Target, the UPF0235 protein glr3835 from Gloeobacterales: MRSPLPPMPDPEAFPPGAVSVDAGGITLTVWAQPRASCSEVVGWQQNAFKVRLAAPPVEGKANAECVALIAAFFGVPRRQVSLVQGQQGRHKKIRIEAPADLLLVALQKLS

Starting antibody Fv: VH: QVQLQQSGADLVRPGASVKLSCTASGFIFRVAFMHWVKQRPEQGLEWIGRITLFKRKAKYAPKFQDKATLTADTSSNTAYLQLSSLTSEDTAVYYCGRELQMNSWGQGTTLTVSS VL: DIVMTQSQKLMSTSVGDRVSITCKASQIVRRILAWYQQKPGQSPKPLIYLASRRHTGVPDRFTGSGSGTDFTLTINNVQSDDLADYFCLQAYSDIDTFGAGTKLELK

Backbone model:
């Protein structure tokens, strides 16, 4: 008899402070590095989800690119992803409004 | 608008290899992941595997571990399925799909393996 | 691998009927289950994701229900356009698996 598959990863299975879950989705701590050669996902680094952004850190361009990249990573509409903290810094809190079950499984399979 | 355009039908002999393509538009390809699915005539759908593009990492169903190779070219936004040592059992329609629950599908590529 | 069982291979119905197509997982998949519709010569069309959420453009007569291991796709007021093959998919485990499909046809 096979054992059941493990339960969904809880947010504490990720780096401390990196993922918080609520009724409407998750909030992800993102470390954004602007002025990169291309936009890409790096993965977990220093208790954050690190991304590189091609955009310069001016006039909200890097913030808009960060939101777009995270939306594409999870495969959710752009309007469901927002920057909720860290607009002027490289450490940001990004909210994703989608069912948390789906987002946590995606993080597990993709990270 | 997300679009997945697959290569045209192919007729090949047993023992050969083939490389099927799926060209994507309408999303940021380099951070996505892509699936491949097999459907034999009048049969159901079989998941072959997925490739996660930012990690350049593929996962395969056990049945396809020694049959299929998933690759991608981010400069052309194209995912590839290579099938080796073809037999008549490989005659099928092959689909590409995008996202965790495959919310976007290509139109399919018919592969015929015949002597 | 998680086995997805669609016990009804073929279901006969009439326009206007209510039909329920079942899918049972051999292990818990929580709500990471999708439903697809496929007509002859076409690629599968996404209907339902996360067990119960309709994709954009899917009529509200299609409803998905269930969690864990037992799932149901219900079609209320069946239309002739709904005659197709229906497949479930679990994407919870490392290896995704499809059900074998259920064909819906007219009596």
């Amino acid at each position: 008899m096979r054992s059941p598959l493990p339960p969904m990863p809880d947010p504490e299975a990720f780096p401390p402070g990196a993922v918080s879950v609520d009724a409407g989705g998750i909030t992800l701590t993102v470390w954004a590095q602007p002025r990169a050669s291309c936009s890409e996902v790096v993965g977990w680094q220093q208790n954050a989800f690190k991304v590189r952004l091609a955009a310069p850190p001016v006039e909200g361009k890097a913030n808009a690119e960060c939101v777009a990249l995270i939306a594409a990573f999870f495969g959710v509409p752009r309007r469901q992803v927002s920057l909720v903290q860290g607009q002027q810094g490289r450490h940001k809190k990004i909210r994703i409004e989608a069912p948390a079950d789906l987002l946590l499984v995606a993080l597990q399979k993709l990270s | 608008q997300v679009q997945l355009q697959q290569s045209g039908a192919d007729l090949v002999r047993p023992g050969a290899s083939v490389k099927l393509s799926c060209t994507a538009s309408g999303f940021i390809f380099r951070v996505a992941f892509m699936h491949w699915v097999k459907q034999r005539p009048e049969q159901g759908l079989e998941w072959i595997g997925r490739i996660t593009l930012f990690k350049r990492k593929a996962k395969y169903a056990p049945k396809f571990q020694d049959k299929a190779t998933l690759t991608a070219d981010t400069s052309s936004n194209t995912a590839y399925l290579q099938l080796s040592s073809l037999t008549s059992e490989d005659t099928a329609v092959y689909y590409c799909g995008r996202e965790l629950q495959m919310n976007s599908w290509g139109q399919g590529t018919t592969l015929t393996v015949s002597s | 691998d998680i086995v997805m069982t669609q016990s009804q291979k073929l279901m006969s119905t009439s326009v206007g009927d209510r039909v329920s197509i079942t899918c049972k997982a051999s292990q818990i998949v929580r709500r990471i289950l999708a439903w697809y519709q496929q007509k002859p010569g076409q690629s599968p069309k996404p209907l339902i994701y996360l067990a119960s959420r309709r994709h954009t453009g899917v009529p509200d007569r299609f409803t998905g229900s269930g969690s864990g291991t037992d799932f149901t796709l219900t079609i209320n007021n069946v239309q002739s356009d709904d005659l197709a093959d229906y497949f479930c998919l679990q994407a919870y485990s490392d290896i995704d698996t499809f059900g074998a499909g259920t064909k819906l046809e007219l009596k």

The site centered on two helical stretches, one bearing Leu69, Ala72 and Phe73, the other running from Asp101 to Leu110. A strand carrying Glu40 and Val41 and a proline-rich loop near the N-terminus completed it. Binder residues are prefixed H: or L: for heavy or light chain, target residues have no prefix, and numbering is sequential along each chain. All structures and effects on binding came from computation, and none was measured.

The first design combined H:F54L/L:Q27E. H:Phe54, in CDR-H2, lay against Val41, Phe73 and Leu110, while L:Gln27, in CDR-L1, had no stable contact. The pair was predicted to be harmless, and the starting Fv remained the template, the best design so far. Leucine kept Val41 and Leu110, the glutamate found no partner, and H:Phe33 gained Ala106 and Lys109, perhaps offsetting the loss of Phe73.

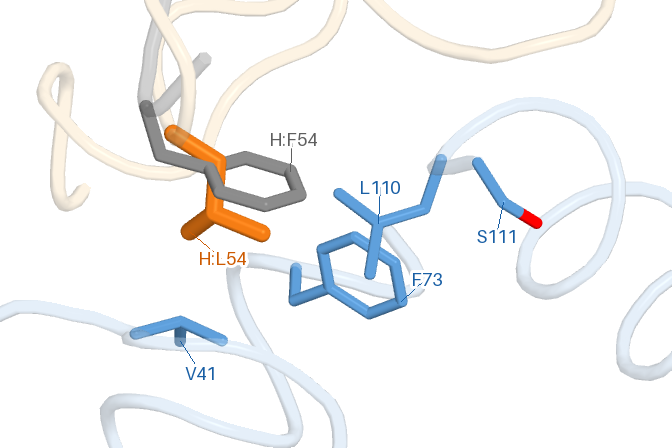
H:F54L beside Val41, Phe73 and Leu110, with the old side chain gray, the new one orange and target residues blue. The close-ups each come from a single predicted structure, whose polar contacts are dashed; the discussion ignores those that don't recur across predictions.

L:A91V enlarged a CDR-L3 residue whose backbone hydrogen-bonded to Lys109. The change was computed to be neutral and was set aside. The bond survived, as a main-chain interaction could, though L:Arg30 lost its salt bridge to Asp101.

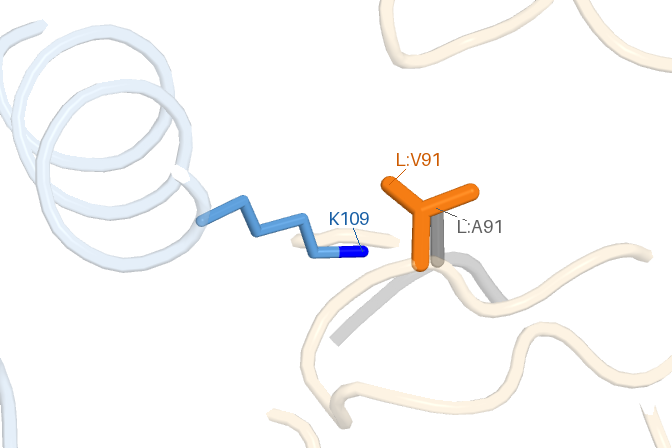
L:A91V next to Lys109.

H:A58T altered a CDR-H2 position with no lasting target contact. Predicted binding stayed about level, so the template stood. Threonine found no partner either; elsewhere, H:Lys57 gained a hydrogen bond to the Ser111 backbone and L:Ile32 lost Val105.

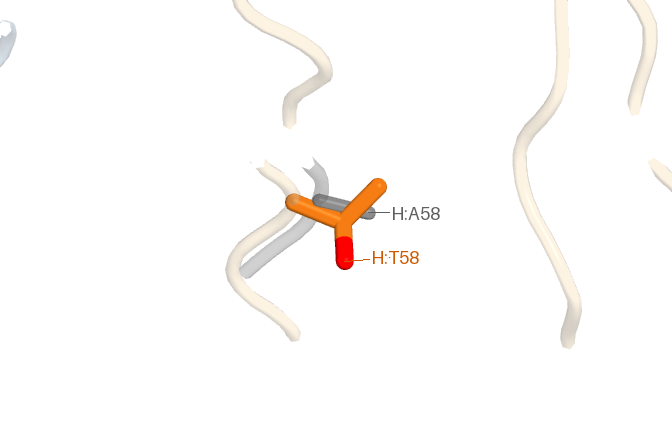
H:A58T, with no target residue near enough to draw.

L:A91L returned to the alanine whose backbone held Lys109. This design was more likely to bind, by the model, and became the template. The bond persisted, H:Phe33 met Lys109, and H:Arg30 traded a hydrogen bond to Ser39 for a salt bridge with Glu40, while some packing on Ala72 and Phe73 lapsed. Leucine added no target contact itself, so its advantage over alanine and valine was probably indirect.

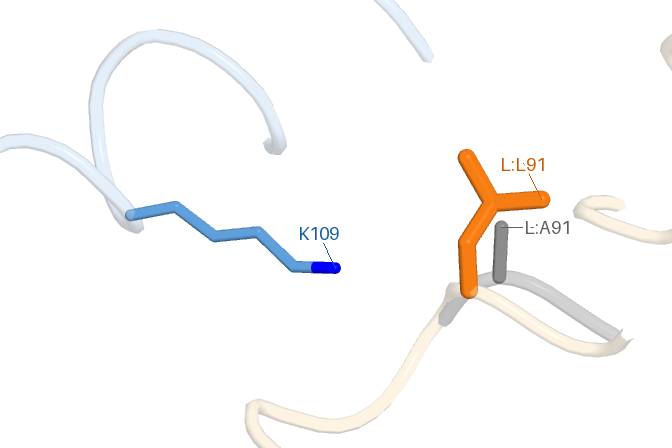
L:A91L next to Lys109.

L:Y92F removed the hydroxyl from a CDR-L3 tyrosine that hydrogen-bonded to the Pro7 backbone. It was predicted to be tolerated but was not kept. Phenylalanine rested against Pro6, apparently an even exchange of a polar contact for a nonpolar one.

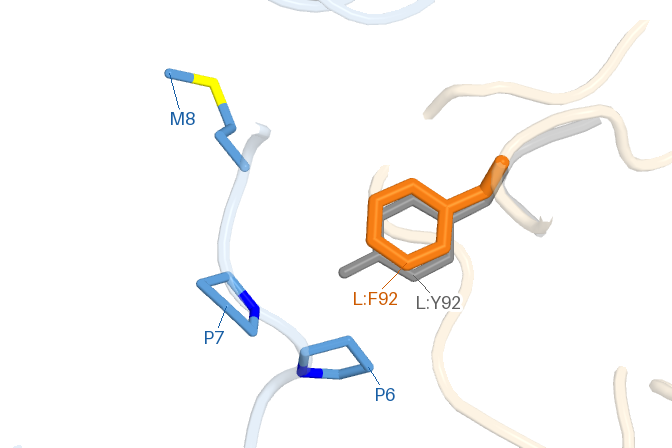
L:Y92F alongside Pro6, Pro7 and Met8.

H:V31F/H:L100I changed a CDR-H1 valine lying on Ala72 and Phe73 and a CDR-H3 leucine lying on Ala106 and Lys109. The combination was computed to be unfavorable. Isoleucine kept both contacts, but the new ring lay toward Ser39, Glu40, Val41 and Leu69, and H:Arg30 lost its bridge to Glu40. Bulk at H:31 was the likelier cause, though neither change was tested alone.

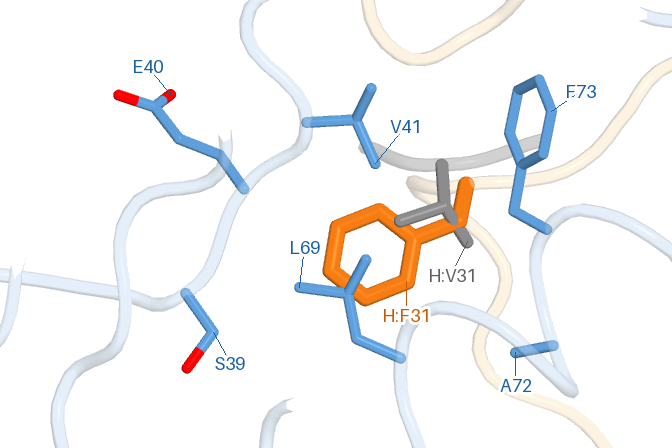
H:V31F among Ser39, Glu40, Val41, Leu69, Ala72 and Phe73.

H:R50D/H:F54M altered CDR-H2 twice. H:Arg50 leaned on Lys109 despite their like charges, and H:Phe54 covered Val41, Val42, Gly43 and Leu110. The model made this design far less likely to bind. Aspartate formed no stable contact, methionine touched only Glu40, and H:Lys57 lost its bond to Ser111. Lost packing at either position could have been responsible.

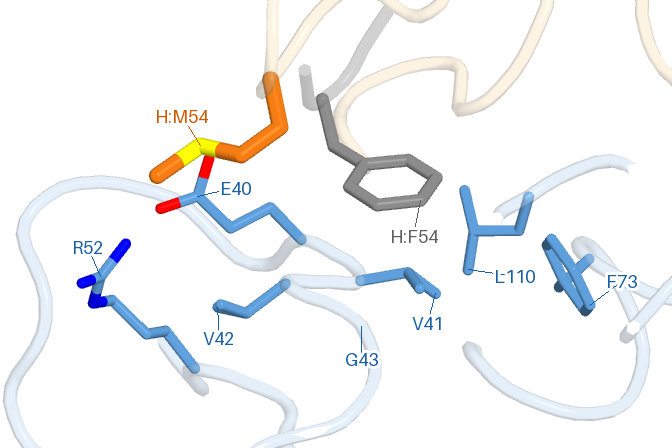
H:F54M with Glu40, Val41, Val42, Gly43 and Leu110.

H:E99G removed a CDR-H3 side chain that only grazed Gly75. The change was predicted to be harmless, and the template stayed as it was. Glycine made no stable contact, and gains and losses elsewhere seemed to cancel, suggesting that the glutamate contributed little.

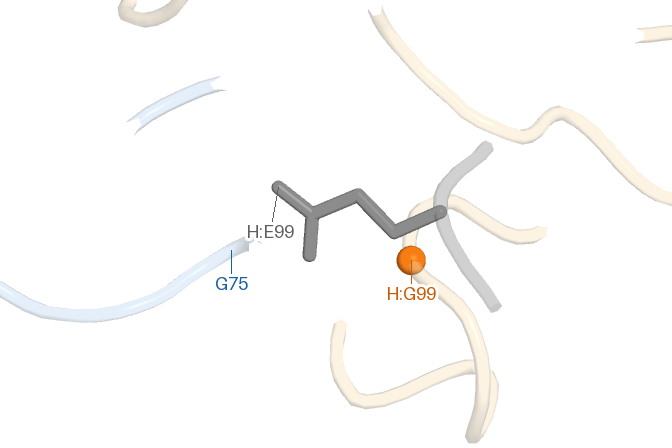
H:E99G near Gly75.

H:F54R put a charge in place of the ring covering Val41 through Gly43 and Leu110. It was predicted to be advantageous and joined L:A91L in the template. Arginine lay along Glu40 and Val42 and formed a salt bridge with Glu40, which plausibly outweighed its closeness to the target's Arg52. New hydrogen bonds also ran from H:Gln101 to the backbone of Phe74 and Gly75, and from L:Tyr92 to that of Pro6.

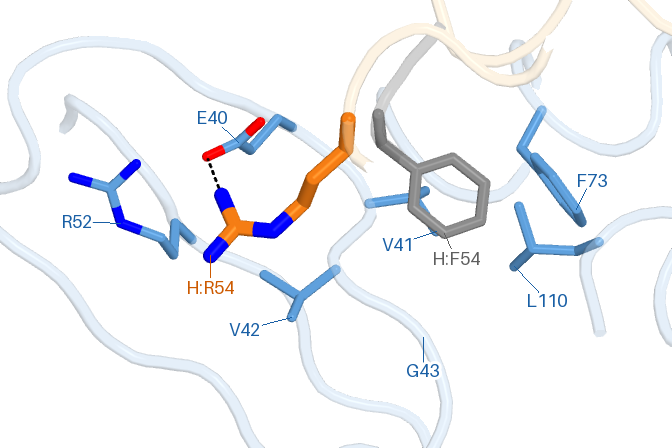
H:F54R with Glu40, Val42, Arg52 and Leu110.

H:T52N changed a CDR-H2 threonine that lightly brushed Lys109 and Leu110. It was computed to be strongly unfavorable. The Fv could no longer be placed reliably on the target, leaving no contacts to interpret. The small, branched threonine may have supported the loop's shape or fitted a tight space.

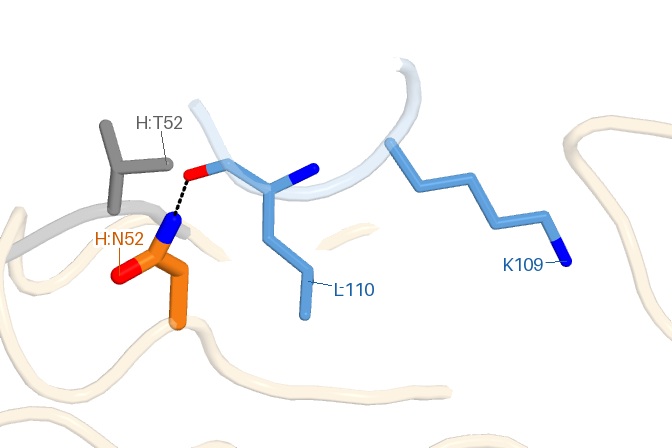
H:T52N near Lys109 and Leu110.

H:F33Y added a hydroxyl to the CDR-H1 ring seated against Phe73, Lys109 and Leu110. The prediction was that this was harmful. Tyrosine retained only Leu110, and H:Lys57 and H:Gln101 lost their bonds to the target backbone. The largely nonpolar surroundings probably accommodated the hydroxyl poorly.

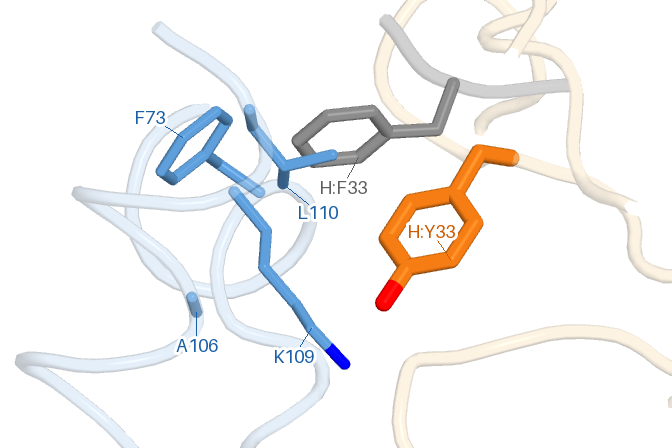
H:F33Y among Phe73, Ala106, Lys109 and Leu110.

L:R30L replaced a CDR-L1 arginine that touched Met8 and Asp101. Binding became less likely, by the model. Leucine kept Asp101 and exchanged Met8 for Pro6, while L:Tyr92 lost its packing on Pro6, L:Ile28 lost Leu5 and H:Gln101 lost Leu102. The shorter side chain may have disturbed the fit of the target's N-terminal loop.

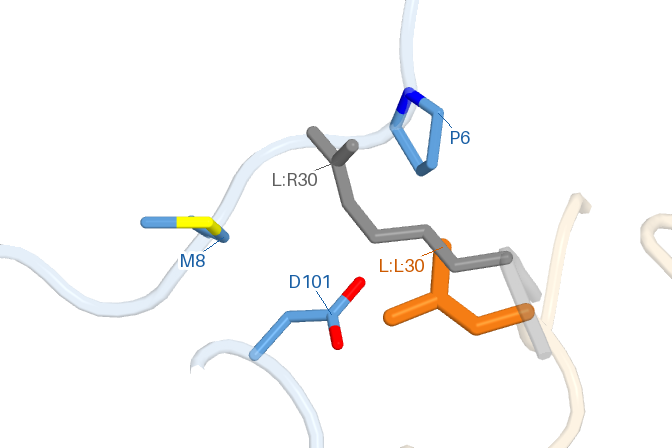
L:R30L with Pro6, Met8 and Asp101.

H:T52D placed an acid where threonine skimmed Lys109 and Leu110. It was predicted to be severely damaging, and no dependable binding arrangement emerged. Since neutral asparagine had fared similarly, the loss of threonine's shape seemed a better explanation than charge.

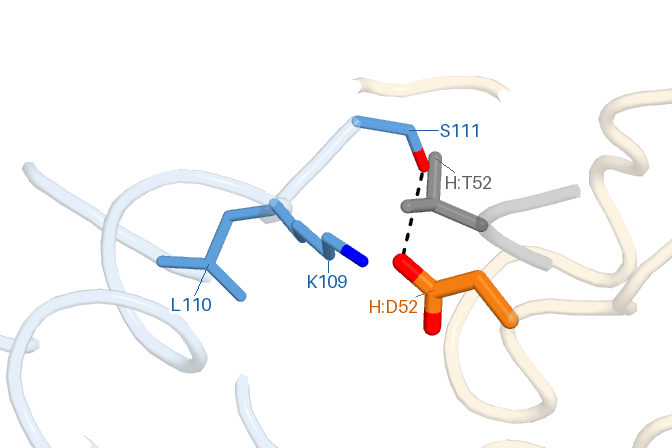
H:T52D near Lys109, Leu110 and Ser111.

H:R50E reversed the charge of the arginine lying against Lys109. This was computed to be highly unfavorable, and the model could not settle on a complex. Neither acid tried here had yielded the salt bridge that simple electrostatics suggested. Arginine's long side chain perhaps mattered more, for packing or for organizing the binder's own loops.

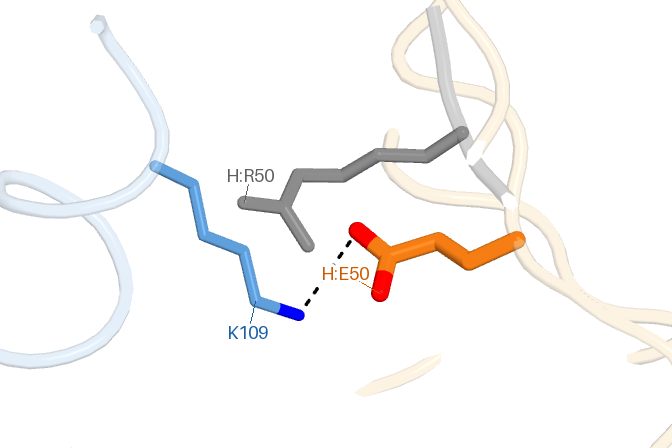
H:R50E next to Lys109.

H:I28R/H:R54P changed a CDR-H1 isoleucine in glancing contact with Cys38 and Ser39, along with the arginine on Glu40 and Val42. The design was computed to be favorable and became the template. The Fv shifted, with H:Arg28 forming a salt bridge to Glu65 and lying across Leu69 and Ala72, and H:Pro54 settling on Val41, Phe73 and Leu110. H:Val31 gained Ala72 and Phe73, while H:Phe29 left Ser39, Ala68 and Leu69. A new charge pair and better nonpolar fit may both have helped, but their shares could not be separated.

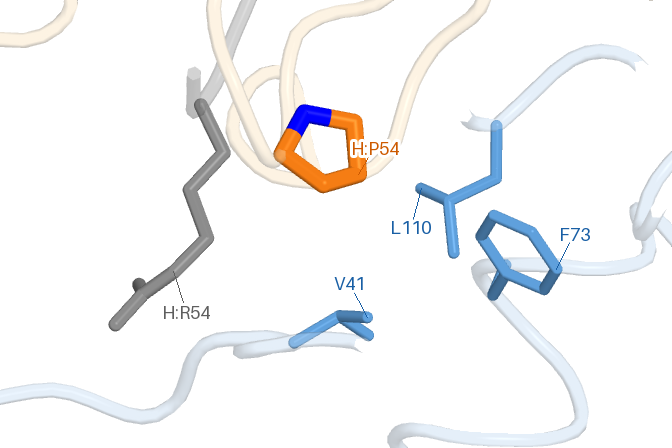
H:R54P with Val41, Phe73 and Leu110, the old binder overlaid on the new pose.

H:V31W/L:D94W put tryptophans in place of the valine on Ala72 and Phe73 and a CDR-L3 aspartate that scarcely reached Lys109. The pair was predicted to be very harmful. L:Trp94 met Gln108 and Ser111, but H:Trp31 held no stable contact, and H:Arg28 lost Ala72, H:Pro54 lost Phe73 and H:Thr52 lost its bond to the Lys109 backbone. As with phenylalanine, crowding at H:31 was plausible, though again a second change clouded the reading.

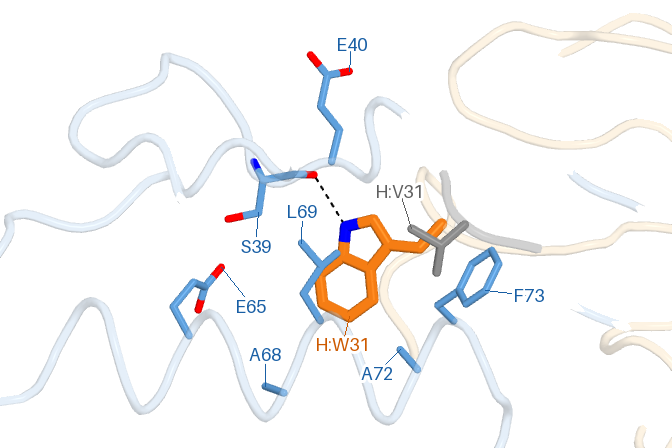
H:V31W with Ser39, Glu40, Leu69, Ala72 and Phe73.

L:L50W enlarged a CDR-L2 leucine resting on Pro99 and Leu102. It was predicted to be tolerated, without displacing the template. Tryptophan kept both contacts and hydrogen-bonded to Asp101. There was apparently room for it, but the contacts did not explain why the added bond brought no gain.

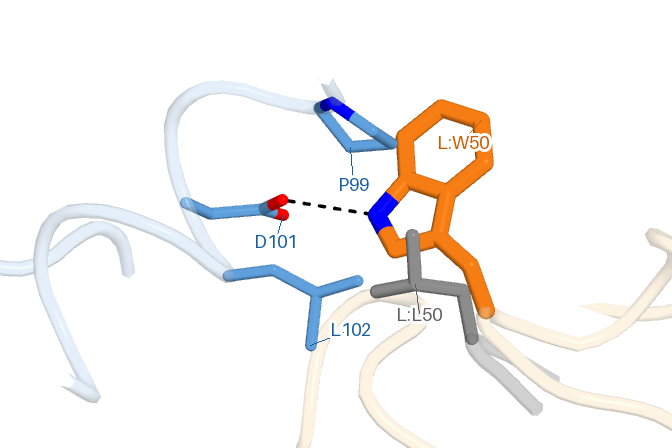
L:L50W beside Pro99, Asp101 and Leu102.

H:P54H replaced the proline on Val41, Phe73 and Leu110. By the model, this design was less likely to bind. Histidine instead touched Val42 and hydrogen-bonded to the target's Arg52, while H:Phe29 regained its earlier contacts and H:Val31 lost Ala72 and Phe73. This partial reversal suggested that proline helped maintain the shifted pose.

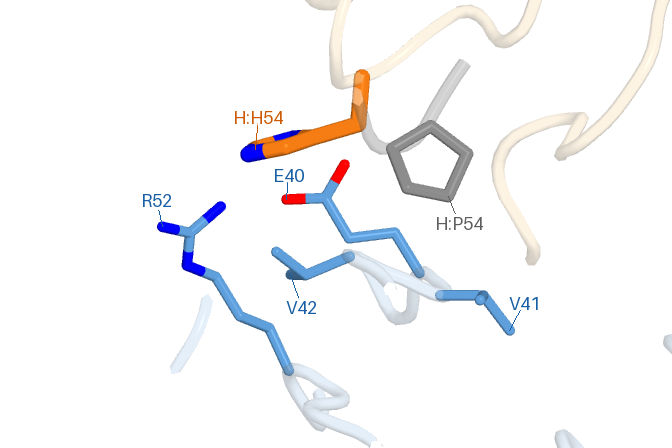
H:P54H with Glu40, Val41, Val42 and Arg52, the old binder overlaid on the new pose.

The best design carried H:I28R/H:F54P/L:A91L relative to the start. It was far more likely to bind than the starting Fv, by the model, and its interface was predicted with confidence.

Its sequence: VH: QVQLQQSGADLVRPGASVKLSCTASGFRFRVAFMHWVKQRPEQGLEWIGRITLPKRKAKYAPKFQDKATLTADTSSNTAYLQLSSLTSEDTAVYYCGRELQMNSWGQGTTLTVSS VL: DIVMTQSQKLMSTSVGDRVSITCKASQIVRRILAWYQQKPGQSPKPLIYLASRRHTGVPDRFTGSGSGTDFTLTINNVQSDDLADYFCLQLYSDIDTFGAGTKLELK

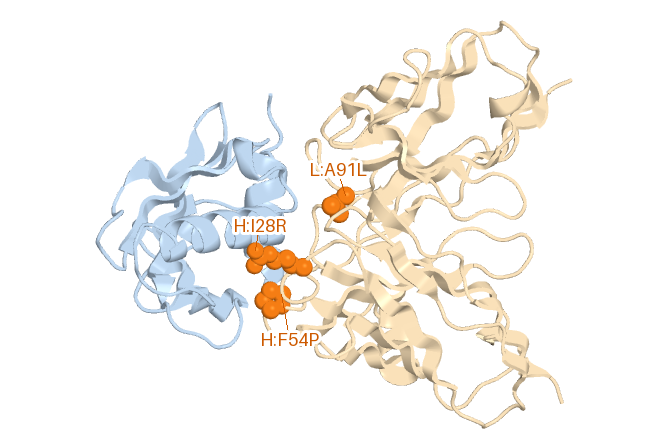
The whole final complex, target pale blue and binder pale orange, with side chains that differ from the start as orange spheres.

Taken together, the predictions favored nonpolar cover around Phe73, from compact H:Val31 and H:Pro54 and an unsubstituted ring at H:Phe33, with H:Arg28 reaching Glu65 alongside. H:54 admitted more than one solution, since arginine paired with Glu40 had also helped in the earlier pose. Around Lys109 they favored keeping H:Arg50 and H:Thr52 and placing leucine at L:91, with the lysine held by L:Asp96 and the backbones of L:Leu91 and L:Ser93. H:Leu100 and L:Leu50 covered Leu102, L:Arg31 paired with Asp101, and arginine was preferred to leucine at L:30, beside Met8.

The predictions argued against acids at H:50, asparagine or aspartate at H:52, tyrosine at H:33, histidine in place of H:Pro54 and, less certainly, large aromatics at H:31. A faint contact did not always mark a replaceable residue, and neighboring like charges were not reason enough to reverse one.